Researcher: The target is a DUF1801 domain-containing protein from Pseudomonadota: MRSKLLSLRELIYRTAAETDGVGGLEETLKWGEPAYLTTNKSGSTIRLGWKKSAPSQCALYFHCQTNLIETFRTLFPNEFKFEGNRAIVFEEVAPLPMDSLAFCIAAALTYHHNKAVSRKVC

The starting minibinder is: SALARFYRRFLRAGKPREGLREWPKMEAIFVRILEAGQISEEGFDLMDEMDVVEEELKDALAAQEAAQ

Modeller: All structures here, and all verdicts on whether binding improves, worsens or holds, are computed rather than measured.

Researcher: What happens with F to W at position 30 and L to I at position 34, in the binder's second helix?

Modeller: The design scores below the starting sequence, which remains the parent sequence. One change enlarges an aromatic ring and the other moves a branch closer to the backbone, but neither sequence is placed reliably on the target, so contacts cannot explain the drop.

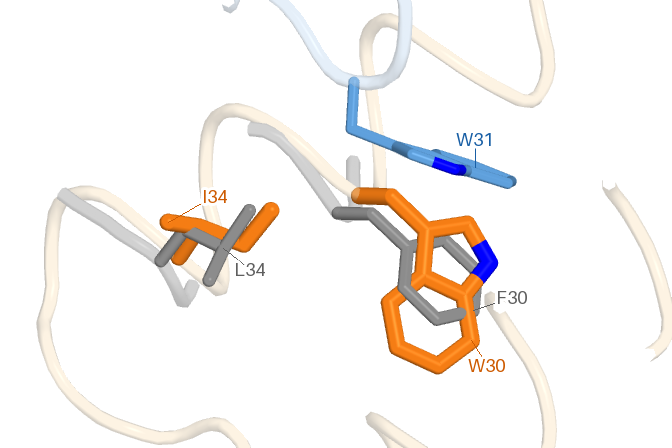
F to W at position 30 and L to I at position 34 are shown with target W31, with old side chains gray, new ones orange and target residues blue. Dashes in these pictures mark polar contacts in a single prediction; the text counts only contacts that most of the models share.

Researcher: And L to V at position 34 alone?

Modeller: It is predicted to be tolerated, scoring about level with the parent sequence, which stays. The side chain is smaller but still hydrophobic, and the binder's placement remains uncertain.

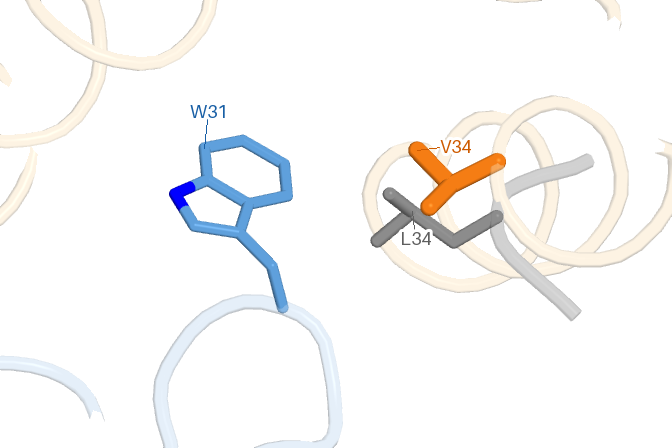
L to V at position 34 is shown with target W31.

Researcher: What about D to F at position 51, in the third helix?

Modeller: Predicted affinity falls, and the change is dropped. A small acid becomes a bulky hydrophobic ring, with no dependable picture of what either touches.

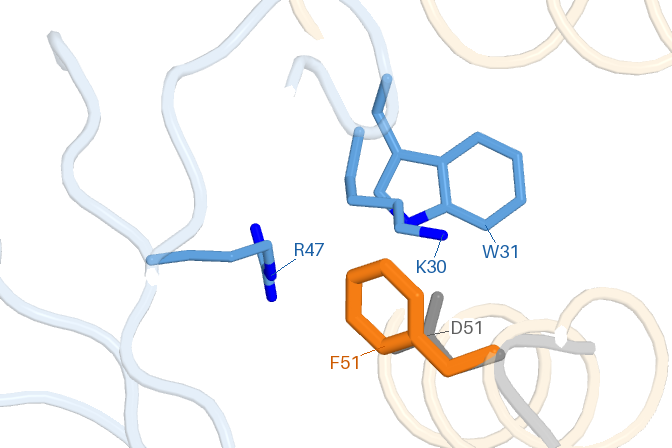
D to F at position 51 is shown with target K30, W31 and R47.

Researcher: How does V to Y at position 31, in the second helix, fare?

Modeller: It scores below the parent sequence, so valine stays. Tyrosine is much larger and adds a hydroxyl, but the complex is too uncertain to say whether either matters.

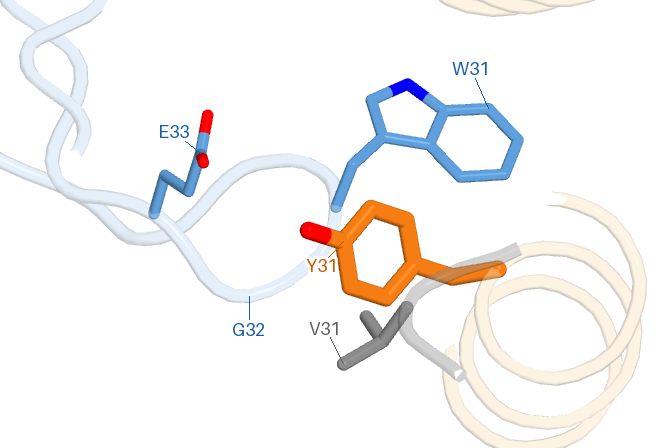
V to Y at position 31 is shown with target W31, G32 and E33.

Researcher: And M to D at position 47, in the third helix?

Modeller: That is predicted to be damaging and is not kept. Aspartate removes hydrophobic surface and suits helices less well than methionine, though there are no trustworthy contacts to interpret.

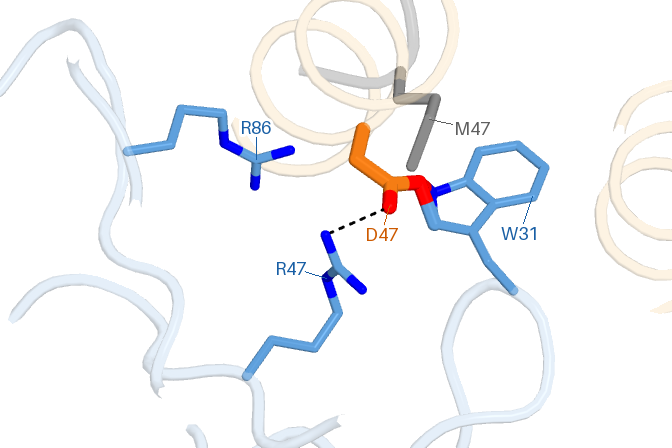
M to D at position 47 is shown with target W31, R47 and R86.

Researcher: What does E to R at position 27, in the second helix, do?

Modeller: Predicted affinity falls, so glutamate remains. The change reverses the charge and lengthens the side chain, and where the binder sits is still unresolved.

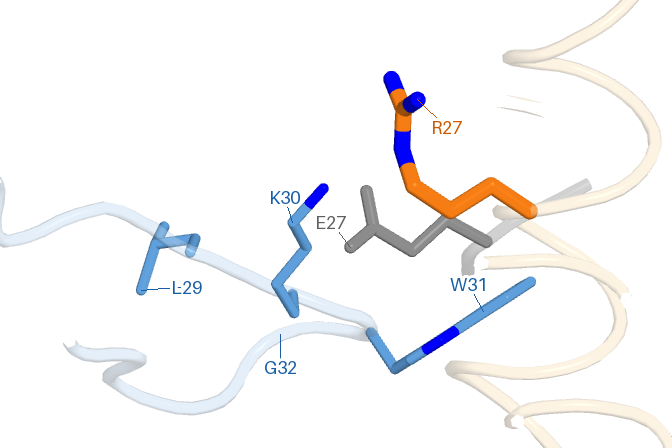
E to R at position 27 is shown with target L29, K30, W31 and G32.

Researcher: What about M to K at position 47?

Modeller: It scores below the parent sequence and is discarded, again without a reliable placement. Since both charges lose to methionine, this position may prefer an uncharged, hydrophobic side chain.

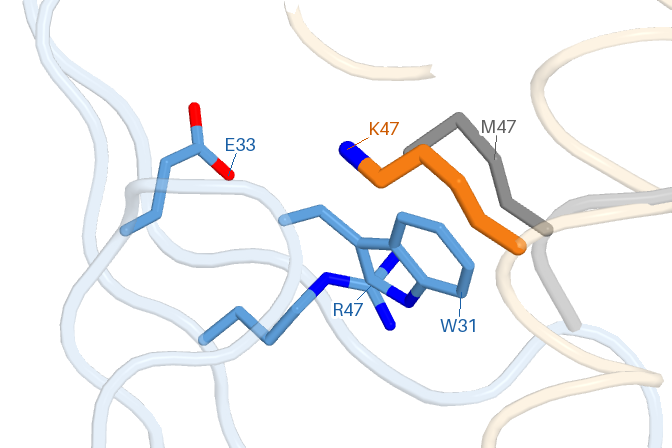
M to K at position 47 is shown with target W31, E33 and R47.

Researcher: What comes of L to R at position 34 together with D to A at position 45, in the third helix?

Modeller: Predicted affinity rises, and this becomes the parent sequence. The binder now has a well-defined place on the target. Its R34 hydrogen-bonds to the backbone of target W31 and lies against target E33, forming a salt bridge, while its A45 only grazes target C64. Leucine's side chain cannot make those polar bonds, which suggests a role for arginine, but neither change is tested alone.

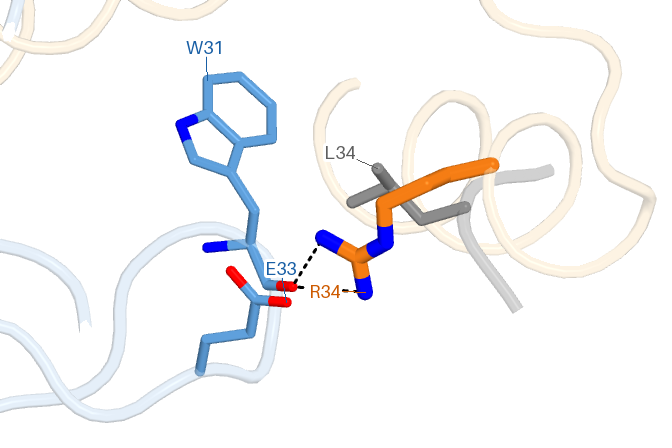
L to R at position 34 is shown with target W31 and E33.

Researcher: And D to Y at position 48, in the third helix?

Modeller: The design scores far below the parent sequence, so aspartate stays. Binder D48 forms a salt bridge with target R47, rests against target H63 and hydrogen-bonds to the backbone of target C64. With tyrosine, the placement becomes uncertain. A large neutral ring probably cannot replace a compact acid among those partners.

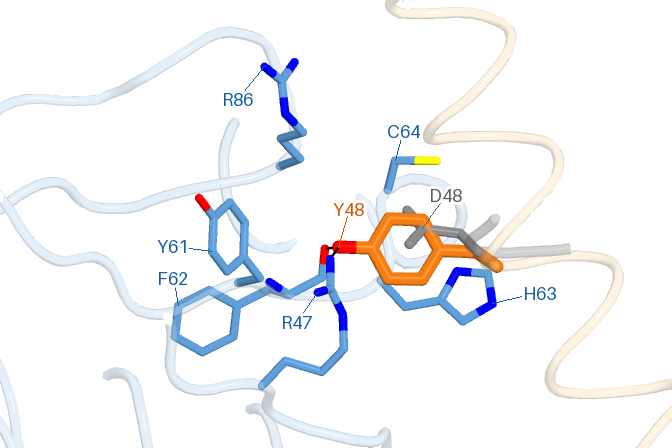
D to Y at position 48 is shown with target residues including R47, H63 and C64.

Researcher: How about E to Q at position 27?

Modeller: Predicted affinity falls sharply, and the change is rejected. Binder E27 lies against target W31 and hydrogen-bonds to its backbone, whereas the glutamine design has no clear docking position. The two side chains are similar in size, so the charged carboxylate, a stronger hydrogen-bond acceptor, may be what counts. That also fits the earlier loss with arginine.

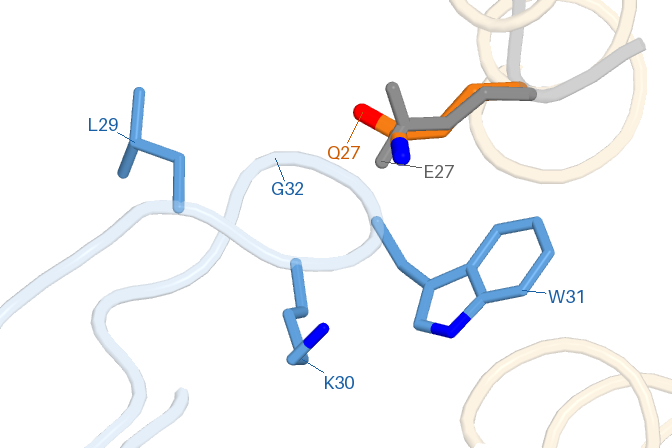
E to Q at position 27 is shown with target L29, K30, W31 and G32.

Researcher: What does D to L at position 59, further along the third helix, do?

Modeller: It is predicted to be severely damaging, and the parent sequence stands. Binder D59 makes a salt bridge with target K41, which leucine cannot form, and the modelled complex loses its definition. That charge pair may help orient this parent sequence.

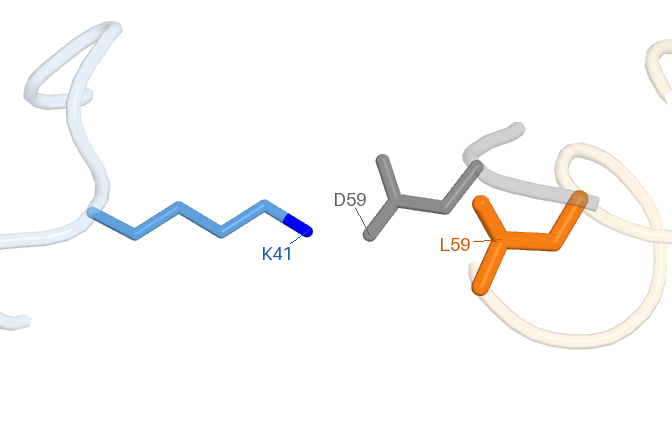
D to L at position 59 is shown with target K41.

Researcher: What about E to D at position 41 with E to Q at position 54, both in the third helix?

Modeller: The pair scores above the parent sequence and is carried forward. Binder E41 has a salt bridge with target R86, while the shorter D41 holds no lasting contact. At binder position 54, a salt bridge with target K30 becomes a hydrogen bond. Giving up these charge pairs does not explain the gain.

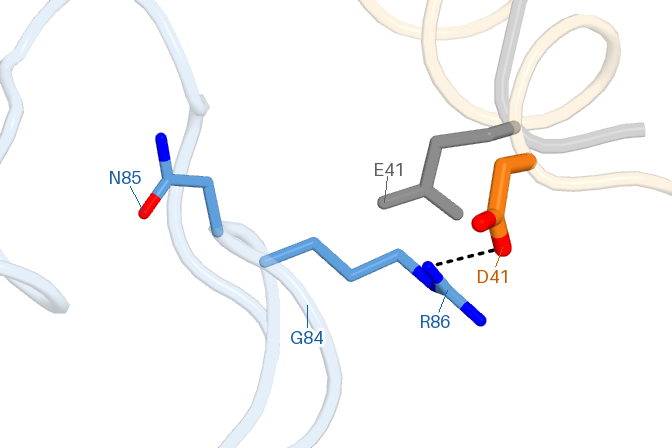
E to D at position 41 is shown with target G84, N85 and R86.

Researcher: And Q to E at position 54, reversing one of those?

Modeller: Predicted affinity rises, giving a new parent sequence. The hydrogen bond to target K30 turns back into a salt bridge, and binder E55 now leans on that lysine too. An acid appears to suit this positive partner better than an amide does. By inference, the previous gain comes from D41, which is retained.

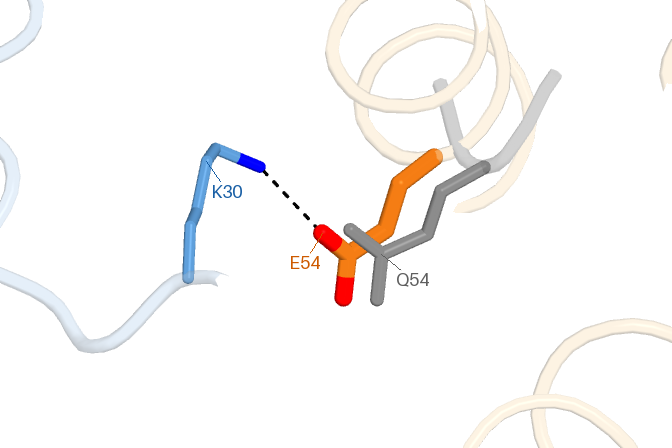
Q to E at position 54 is shown with target K30.

Researcher: How does M to I at position 26, in the second helix, fare?

Modeller: It scores far below the parent sequence and is dropped. Binder M26 sits against target W31, which isoleucine hardly reaches. Elsewhere, binder D48 loses its salt bridge with target R47, while binder D41 gains one with target R86 and binder D51 meets target W31. Methionine's long, flexible chain probably fits the tryptophan better than a shorter, branched one, although the wider rearrangement may also contribute.

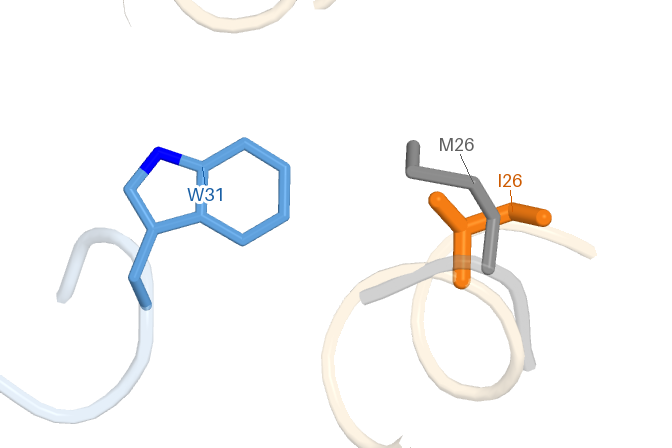
M to I at position 26 is shown with target W31.

Researcher: What about I to L at position 39, in the loop between the second and third helices?

Modeller: This is predicted to be advantageous and joins the parent sequence. Neither residue keeps a contact with the target. Binder D41 gains a salt bridge with target R86, and binder E55 stops resting on target K30. The loop may adjust how the third helix sits, but that is an inference.

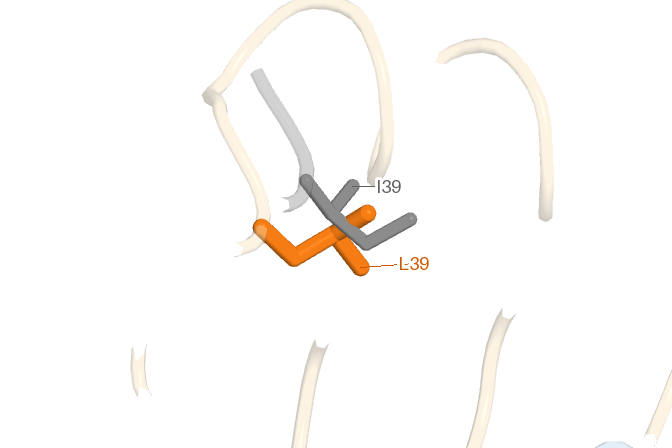
I to L at position 39 is shown, with no target residue near enough to draw.

Researcher: And E to V at position 35, in the second helix, with E to D at position 54?

Modeller: Predicted affinity falls, so both glutamates stay. Binder V35 still touches target K52 but lacks the salt bridge that E35 makes with it. Binder D54 preserves the salt bridge with target K30, and binder W23 gains contact with target W31. The missing charge pair is a plausible cause, but its effect cannot be separated from shortening the acid at position 54.

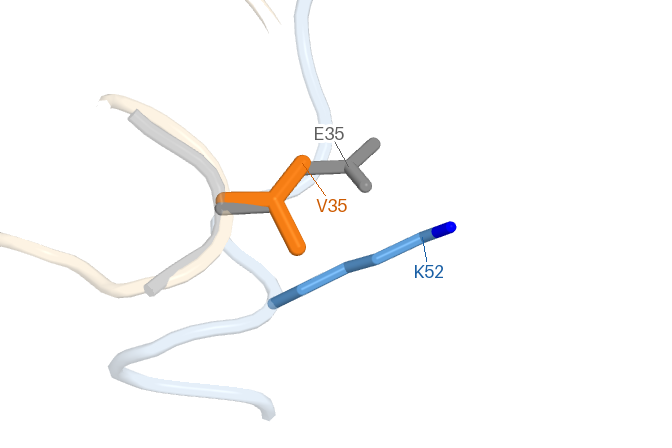
E to V at position 35 is shown with target K52.

Researcher: What does Y to F at position 7, in the first helix, do?

Modeller: The design scores above the parent sequence and replaces it. The change removes a hydroxyl from a ring that has no persistent target contact before or after, so the contacts leave this gain unexplained.

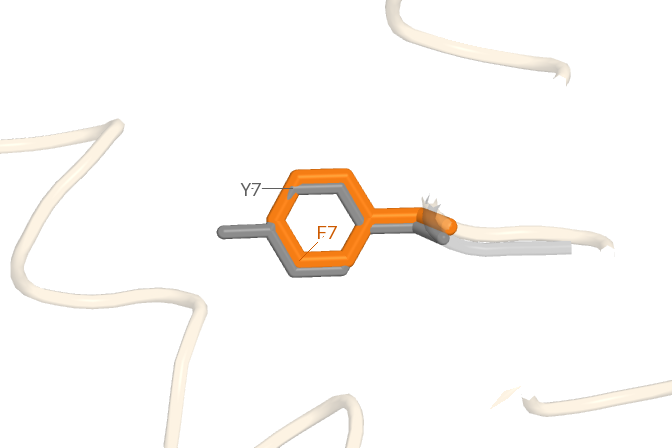
Y to F at position 7 is shown, with no target residue near enough to draw.

Researcher: Which design is best overall?

Modeller: That last one, which scores far above the start and has a confidently predicted interface. It carries Y to F at position 7, L to R at position 34, I to L at position 39, E to D at position 41 and D to A at position 45.

Its sequence is: SALARFFRRFLRAGKPREGLREWPKMEAIFVRIREAGQLSDEGFALMDEMDVVEEELKDALAAQEAAQ

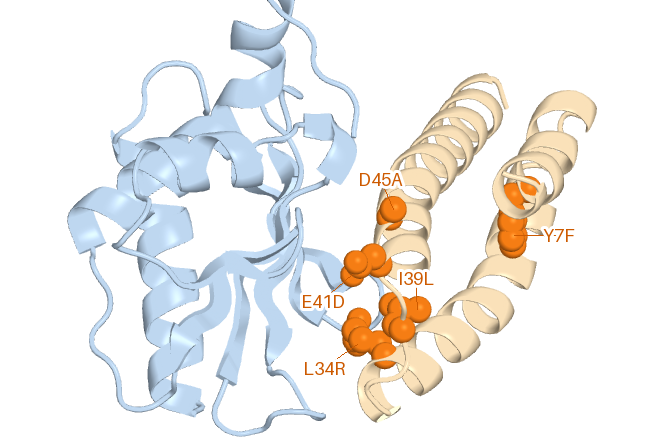
The whole final complex is shown with the target pale blue, the binder pale orange and side chains that differ from the start as orange spheres.

Researcher: What does this target want from a binder?

Modeller: The predictions favor hydrophobic side chains around target W31, supplied by binder M26, F30, V31, M47 and M50. Polar groups hold the same tryptophan: binder E27 and R34 hydrogen-bond to its backbone, and binder D51 bonds to both it and target H63. R34 also pairs with target E33.

Around that center, they favor acids facing the target's positive residues: binder E35 with K52, D41 with R86, and E54 and E55 with K30. Binder F44 also lies against target R86, and the compact D48 meets target H63 and the backbone of C64. Away from the interface, binder F7 and L39 are preferred.

The predictions argue against a charge at binder position 47, isoleucine at 26, and the aromatic replacements tried at 31, 48 and 51. They also favor keeping the acids at 27, 54 and 59, even though D59 is not among the final design's contacts.